Client: The target is a DUF4467 domain-containing protein from Bacillus, possibly a single domain of it. Where does my antibody Fv sit on it?

Target sequence: MRRVLGCMVISAVALMSGCSNTYDKEIDKIISLESVKIKDAKKDIDKVERDKTCIKVYEDGRLIELNYKIRKGDSVSAYYKNIKGNYKWVVDSVAKATVNLEGKPVYQENNCE

Starting Fv: VH: EVQLVESGGGVVQPGRSLRLSCAASGFTFSDSPMHWVRQAPGKGLEWVAVILPSNDFSYYADSVKGRFTISRDNSKSTLYLQMNNLRAEDTAVYYCAREVHIGTGPDGDHATFIAYWGQGTLVTVSS VL: QSVLTQPPSVSAAPGQKVTISCSGSSSNIGNNDVSWYQQLPGTAPKLLIYDDDERPSGIPDRFSGSKSGTSATLGITGLQTGDEADYYCGTKNSNGRGWVFGGGTKLTVL

Computed backbone of the complex, before any changes:
């Protein structure tokens, strides 16, 4: 699947809306939050780059999953739950209790392994 | 039942090192964020550090960054705090603490709190 | 100085009611649920209230919590001498990973 700029985007789960996808602002905020998290943890990267991150949005945006690399061969998964209009980082067990992570995301960008 | 038992406290001189341990039982240790929280004599609670489930990311209060290292061994259900370059202001009771998350609603409601505390281990940094 | 502000002490007679305030900001209480901790003399803290106003099993209903905006309140009615303790509010800090606590309130029951 390929990220497309413009009014139409195609995903494995659903057609992505084009010009400003429904989750664009939320994803940028979450990328910023996760970048602070990784910088504070002093890993070998100091920010999370959206174009290098597998991003999956579940169930009308109830949960957003990030998967990115911090070191050659090392992957990080992070989950952000929509709590009353604000996305907050949650542990894996809350993410699994919130949505079916084995289901198809409603929006996905970048190559997801 | 959940149990958290700290050990490793003692009297040490400034500049020296000490390693605290917390033996955990009664829950799935690898699934919980685990914390150290300290309390200087006659003072309030001060958060020190956390280690997250998965990936073992760790974060620190500014007062201990670069000197303290939180870690864990999931196979032994044991949390650690390595304290280097100790200072007089690090004198405190150190509590091992388990953070719990609950929330199942479609509205995204979820609560986060420190449900369980150990009884603490005293660290005294004195010349 | 504590990020969350509590009065240093409160007191009342047995059978009376007290409230303990906890004042923070939008970056902590305003965006995160509040929990309260009771520390009896010489003991570890114990969870008293979570999710702003929920009581864990075993906590009597004379303990109550509330939150409005960036402030939280612990209420204790029917005071007993065994309630004499330090009380702390706590919440996630602005990055959502660590904790901040109030400076604590010493409750004296006269």
């Amino acid at each position: 699947m390929r990220r497309v700029l413009g009014c139409m985007v195609i995903s494995a789960v659903a057609l992505m809306s084009g010009c400003s996808n429904t989750y664009d602002k939320e994803i940028d905020k979450i990328i910023s939050l996760e970048s602070v998290k990784i910088k504070d943890a002093k890993k070998d990267i100091d920010k999370v780059e959206r174009d290098k991150t597998c991003i999956k949005v579940y169930e009308d945006g109830r949960l957003i999953e990030l998967n990115y690399k911090i070191r050659k061969g090392d992957s990080v998964s992070a989950y952000y739950k929509n709590i009353k209009g604000n996305y907050k980082w949650v542990v894996d067990s809350v993410a699994k209790a919130t949505v079916n992570l084995e289901g198809k995301p409603v929006y996905q960008e970048n190559n997801c392994e | 039942e959940v149990q958290l038992v700290e050990s490793g406290g003692g009297v040490v001189q400034p500049g020296r090192s000490l390693r605290l341990s917390c033996a955990a039982s009664g829950f799935t240790f690898s699934d919980s964020p685990m914390h150290w929280v300290r309390q200087a004599p006659g003072k309030g609670l001060e958060w020190v550090a956390v280690i997250l489930p998965s990936n073992d990311f760790s974060y620190y209060a500014d007062s201990v960054k670069g000197r303290f290292t939180i870690s864990r061994d999931n196979s032994k259900s044991t949390l650690y705090l390595q304290m280097n370059n100790l200072r007089a202001e690090d004198t405190a009771v150190y509590y091992c603490a388990r953070e719990v998350h609950i929330g199942t609603g479609p509205d995204g409601d979820h609560a986060t709190f420190i449900a369980y505390w150990g009884q603490g281990t005293l660290v005294t940094v004195s010349s | 100085q504590s990020v969350l502000t509590q009065p240093p002490s409160v007191s009342a007679a047995p059978g009376q009611k007290v409230t303990i305030s906890c004042s923070g900001s939008s970056s902590n209480i305003g965006n995160n649920d509040v929990s309260w901790y009771q520390q009896l003399p010489g003991t570890a803290p114990k969870l008293l209230i979570y999710d702003d106003d929920e009581r864990p099993s075993g906590i009597p209903d004379r303990f109550s919590g509330s939150k409005s905006g960036t402030s939280a309140t612990l209420g204790i009615t029917g005071l007993q001498t065994g309630d004499e303790a330090d009380y702390y509010c706590g919440t996630k800090n602005s990055n959502g990973r660590g904790w901040v606590f109030g400076g604590g309130t010493k409750l004296t029951v006269l």

Consultant: The modelled site includes a helical stretch with K37, I38, D40 and A41, flanked by K43 and V76, and a strand-and-loop surface from K81 to V91. Binder residues carry H: for the heavy chain or L: for the light, target residues have no prefix, and numbering is sequential along each chain. Every structure and outcome here comes from computation, with none measured in an assay.

Client: Call the best design so far the parent, and compare each step with it. What does L:R97->F do?

Consultant: It is predicted to stabilize the complex and is carried forward. In CDR-L3, arginine lies against K37 and forms a salt bridge with D40. Phenylalanine gives up that bridge but keeps K37 and reaches W89. A ring between the lysine's hydrocarbon stem and the tryptophan is probably worth more than the charge pair.

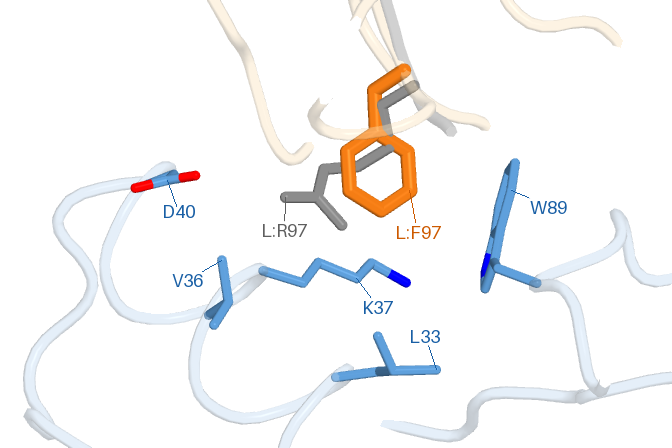
L:R97->F, with the old side chain gray, the new one orange and target residues, including K37, D40 and W89, blue. The close-ups each come from a single predicted structure, whose polar contacts are dashed; the text counts only contacts that most of the models share.

Client: How about H:S54->I + H:F57->L + H:G103->S?

Consultant: That variant is far less likely to bind, by the model, so the parent stays. In CDR-H2, H:F57 nestles against K37, I38, A41, K43 and V76, while H:S54 only grazes D92. H:G103, in CDR-H3, brushes K81. The variant cannot be placed reliably, so its contacts offer no explanation and no single substitution takes the blame.

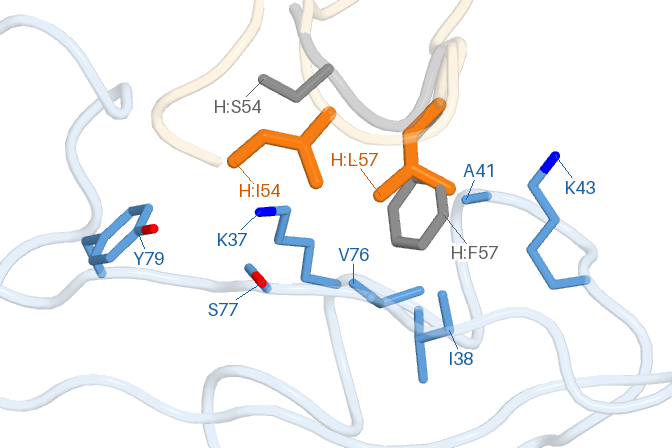
H:F57->L + H:S54->I, with target residues including K37, I38, A41, K43 and V76.

Client: And H:P53->M + H:F57->M + H:G108->Y + L:N95->D?

Consultant: The set is expected to hurt badly and is dropped. In the parent, H:P53 rests on W89, H:F57 covers the helix patch, the H:G108 backbone hydrogen-bonds to K81, and L:N95 skims D40. Replacing a proline and a glycine could reshape the loops, but without a trustworthy bound structure that is conjecture.

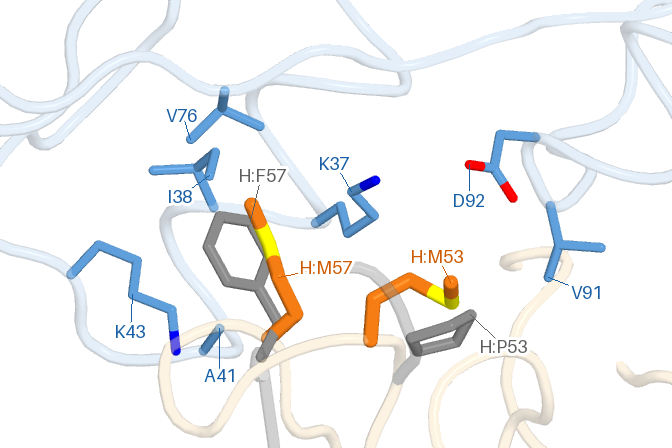
H:F57->M + H:P53->M, with target residues including K37, I38, V76, V91 and D92.

Client: What happens with H:G108->Y + H:D109->Q + L:F97->L?

Consultant: Together they are predicted to destabilize the complex, and the parent stands. H:Y108 keeps the backbone bond to K81 and adds packing there. However, neutral H:Q109 loses the salt bridge to K84, and L:L97 holds K37 without reaching W89. Either loss could matter, and this step cannot separate them.

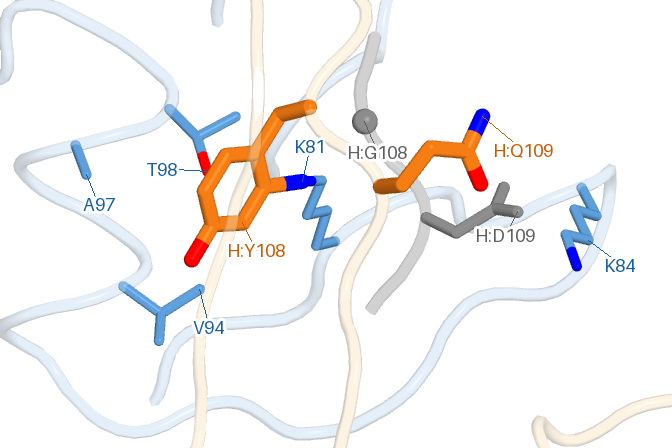
H:G108->Y + H:D109->Q, with target K81, K84, V94, A97 and T98.

Client: What about L:F97->M?

Consultant: Predicted binding is essentially unchanged, so phenylalanine stays. Methionine touches both K37 and W89, as the ring does. This suggests the position needs a nonpolar side chain with enough reach, aromatic or otherwise.

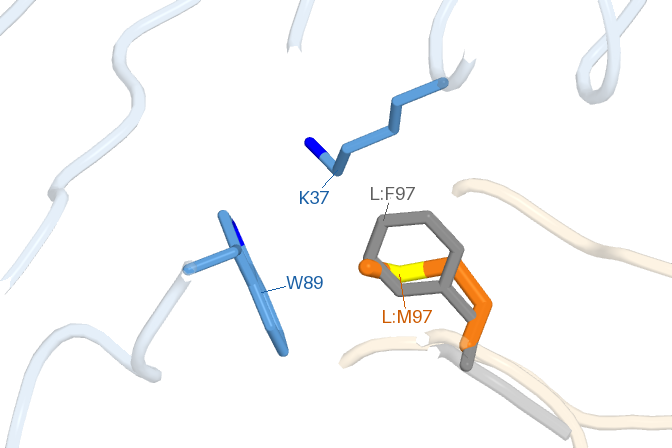
L:F97->M beside target K37 and W89.

Client: How does H:H101->Q fare?

Consultant: It is expected to help, and joins the parent. Histidine at this CDR-H3 position leans on V91 and V94. Glutamine lets go of V94, stays against V91 and hydrogen-bonds to the V91 backbone. Its flexible amide may meet that main chain at an angle the rigid ring cannot.

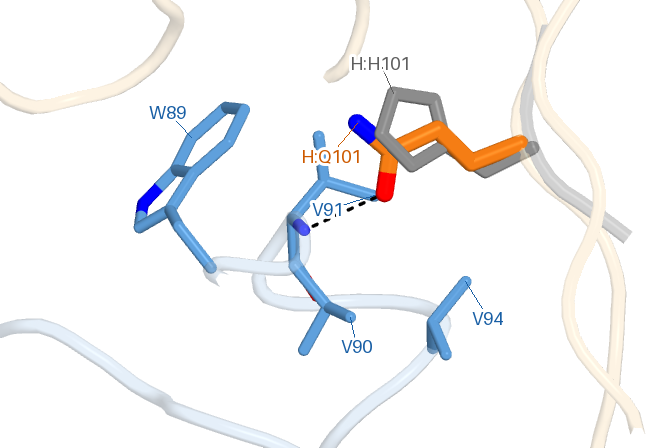
H:H101->Q, with target W89, V90, V91 and V94.

Client: And H:N55->Y?

Consultant: By the model, this design is more likely to bind, and it becomes the parent. The CDR-H2 asparagine makes only glancing contact with K43, V76 and S77. Tyrosine extends onto I70 and V76, plausibly covering hydrophobic surface that a short polar side chain leaves open.

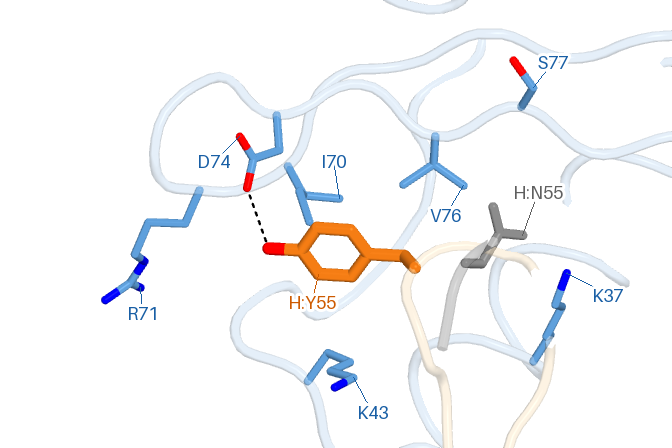
H:N55->Y, with target residues including K43, I70, V76 and S77.

Client: What does H:Y55->S do there?

Consultant: Serine is predicted to destabilize the complex, so tyrosine is kept. The packing on I70 and V76 disappears, and a backbone hydrogen bond to K43 appears. That bond apparently cannot repay the lost nonpolar contact, which fits asparagine also trailing tyrosine.

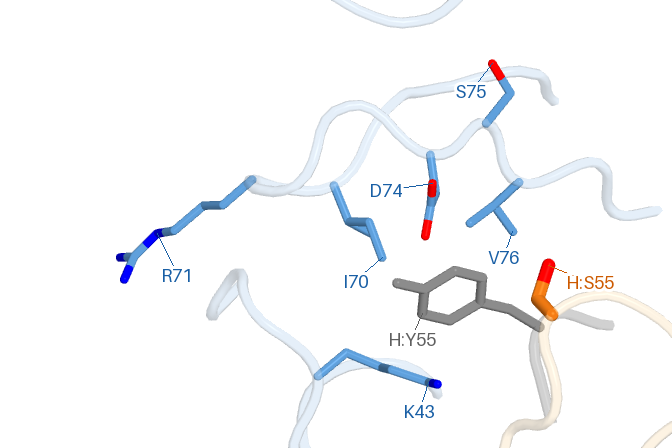
H:Y55->S, with target residues including K43, I70 and V76.

Client: How about L:F97->E?

Consultant: It is expected to hurt and is not kept. Glutamate still lies against K37 and W89, and even forms a salt bridge with K37. Elsewhere, H:P33 gains W89 and the H:Y55 backbone bonds to K43, while H:F57 loses K37. Both glutamate and arginine trail phenylalanine, so the likely problem is the cost of stripping water from a charge in this spot.

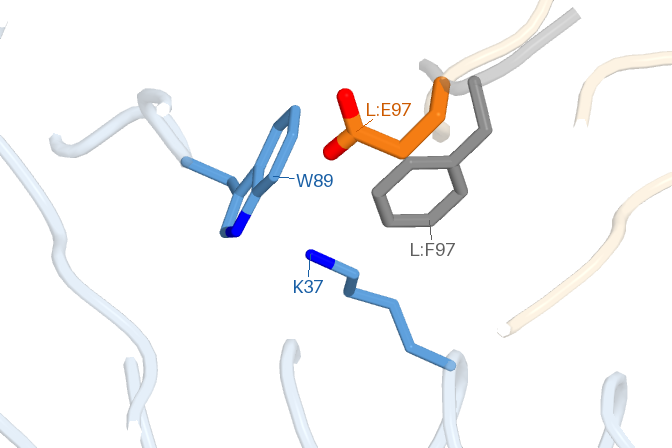
L:F97->E beside target K37 and W89.

Client: And H:Y55->L + H:S58->D + L:F97->P?

Consultant: This combination is predicted to destabilize the complex severely, leaving the parent in place. It removes the rings that meet I70 and V76 on one side and K37 and W89 on the other. It also puts an acid where H:S58 grazes D40 and A41. Lost packing, repulsion or proline's backbone constraint could each contribute, but no dependable pose emerges to tell them apart.

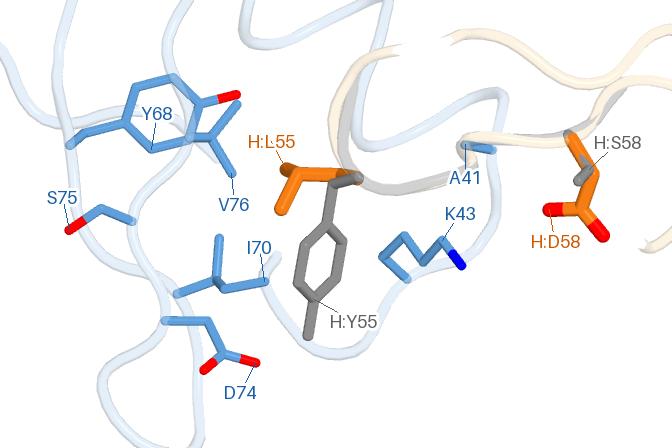
H:Y55->L + H:S58->D laid onto the earlier design's pose, with target residues including A41, K43, I70 and V76.

Client: What comes of H:D56->G + H:T104->V + L:W99->G?

Consultant: The trio is expected to help, and all are carried forward. H:G56 just brushes K43, as the aspartate does. H:V104 loses threonine's faint contact with K81, and neither L:W99 nor L:G99 steadily touches the target. The gains lie elsewhere: H:D31 hydrogen-bonds to S93, and the H:Y55 backbone to K43. The loops may settle differently, but the substituted residues' own contacts do not explain the result.

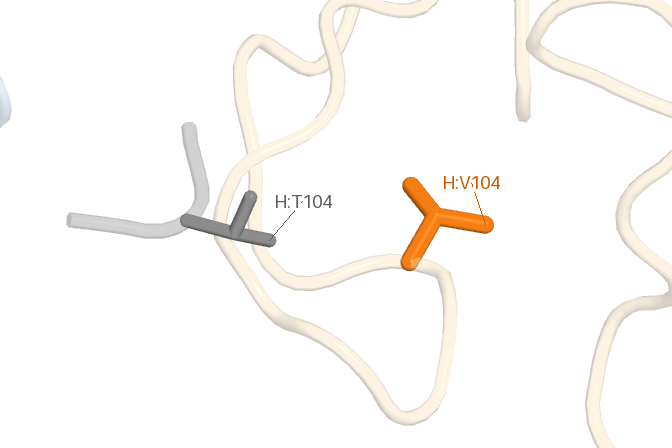
H:T104->V, with the old binder laid onto the new pose and no target residue close enough to draw.

Client: What about H:Y59->V?

Consultant: It is about as likely to bind, by the model, and the parent is retained. The CDR-H2 tyrosine hydrogen-bonds to the K37 backbone and rests on D40 and A41, whereas valine scarcely reaches V36 and K37. Meanwhile H:L52 gains K37, H:F57 trades K43 for I70, H:K65 nears the like-charged K39, and the hydrogen bonds gained in the previous step vanish. The new packing may offset the losses.

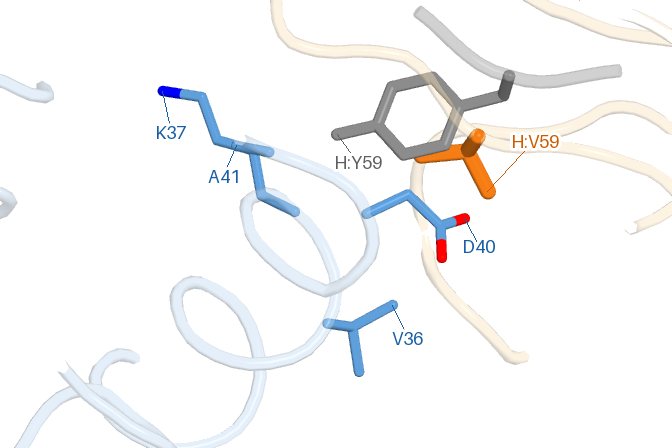
H:Y59->V, with target V36, K37, D40 and A41.

Client: And H:F57->M on its own?

Consultant: That is expected to make little difference, so phenylalanine remains. Methionine keeps K37, I38, A41 and V76, missing only K43. A large, flexible nonpolar side chain seems adequate here, which suggests this substitution alone does not account for the earlier set containing it, although the parent has since changed.

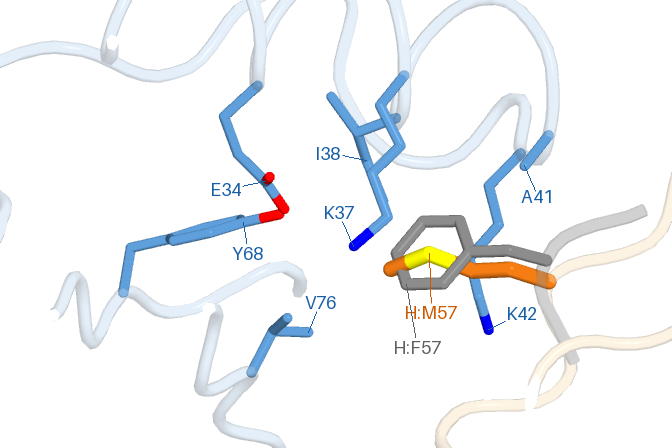
H:F57->M, with target residues including K37, I38, A41 and V76.

Client: How does H:Y59->E compare with the parent?

Consultant: The model makes it far less likely to bind, and it is discarded. Glutamate loses the K37 backbone bond and the packing on D40 and A41, keeping only marginal contact with D40, while H:L52 gains K37. Valine sheds the same tyrosine contacts without a predicted penalty, so placing a negative charge near D40 is the more plausible cause.

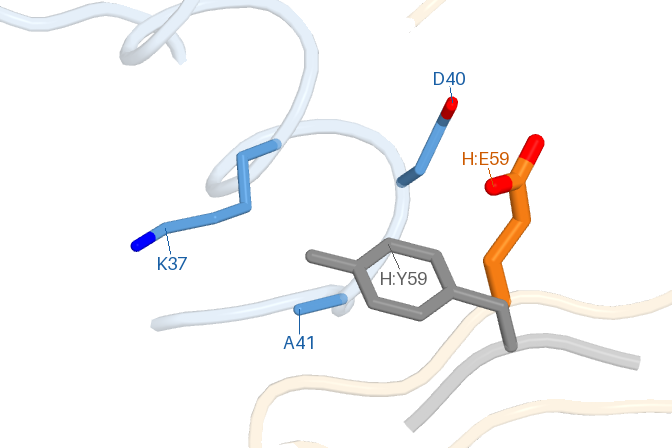
H:Y59->E, with target K37, D40 and A41.

Client: What about H:P33->L + H:S58->A + H:H110->Y + L:K92->E?

Consultant: The set is predicted to stabilize the complex and becomes the parent. In CDR-H3, H:H110 hardly reaches K84, whereas tyrosine spreads across I83, K88 and V90. In CDR-H1, H:L33 keeps proline's contact with W89 but loses V91. H:A58 skims D40 and A41 as serine does, and neither L:K92 nor L:E92 has a steady target partner. The H:G56 backbone also gains a bond to K43. Tyrosine's broader packing is an attractive explanation, but no step isolates it.

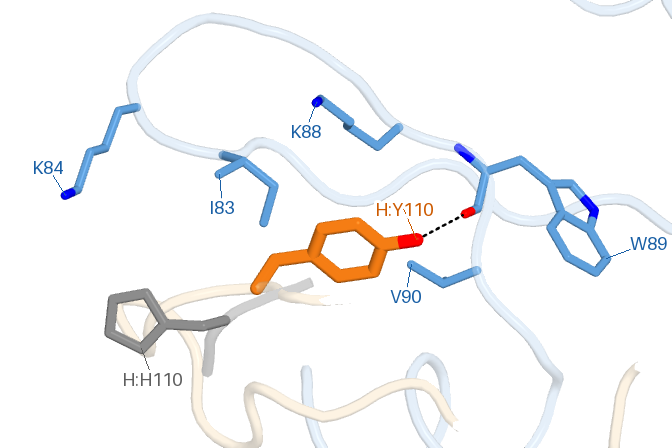
H:H110->Y, with target I83, K84, K88, W89 and V90.

Client: And L:N31->D?

Consultant: No real change in binding is predicted, so the parent stays. The CDR-L1 asparagine only grazes K88. An aspartate might in principle pair with that lysine, but it makes no lasting target contact, suggesting this rim position contributes little.

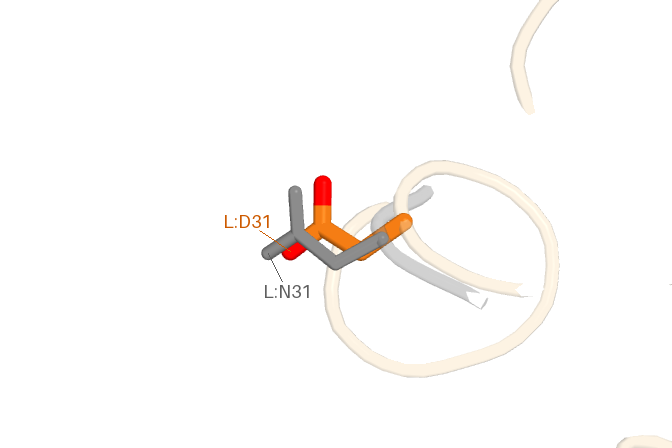
L:N31->D, with no target residue near enough to draw.

Client: Which design comes out best overall?

Consultant: The one carrying H:P33->L + H:N55->Y + H:D56->G + H:S58->A + H:H101->Q + H:T104->V + H:H110->Y + L:K92->E + L:R97->F + L:W99->G. By the model, it is far more likely to bind than the starting Fv, and its interface is confidently predicted.

Its sequence: VH: EVQLVESGGGVVQPGRSLRLSCAASGFTFSDSLMHWVRQAPGKGLEWVAVILPSYGFAYYADSVKGRFTISRDNSKSTLYLQMNNLRAEDTAVYYCAREVQIGVGPDGDYATFIAYWGQGTLVTVSS VL: QSVLTQPPSVSAAPGQKVTISCSGSSSNIGNNDVSWYQQLPGTAPKLLIYDDDERPSGIPDRFSGSKSGTSATLGITGLQTGDEADYYCGTENSNGFGGVFGGGTKLTVL

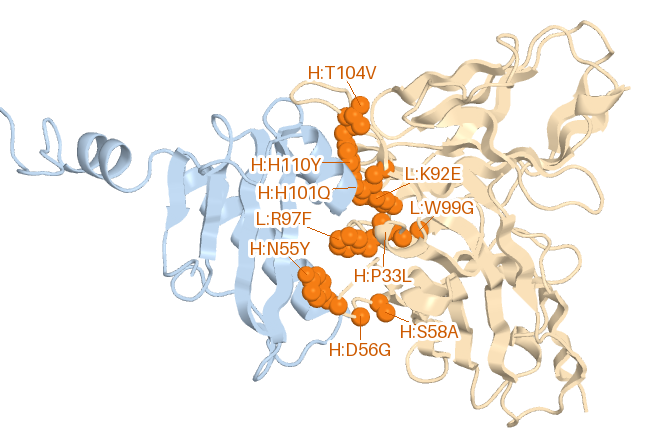
The whole final complex, with the target pale blue, the binder pale orange and side chains that differ from the start as orange spheres.

Client: So what does this target want from a binder?

Consultant: The predictions favor nonpolar coverage, despite the site's many lysines. They favor phenylalanine or methionine at L:97, spanning K37 and W89, and at H:57, over K37, I38, A41 and V76. Tyrosine is preferred to small polar residues at H:55, against V76, and glutamine to histidine at H:101, where it bonds to the V91 backbone.

In the best model, H:L33, H:L52 and H:P53 also gather around W89, H:Y110 covers I83, K88 and V90, H:D31 bonds to S93, and loop backbones bond to K43 and K81, though their individual worth is untested. H:59 accepts tyrosine or valine.

The predictions argue against glutamate at H:59, near D40, and against charge at L:97, even when it makes a salt bridge. They also counsel caution with sets that replace the ring at H:55 or H:57 alongside other loop residues, since each such set loses a reliable pose.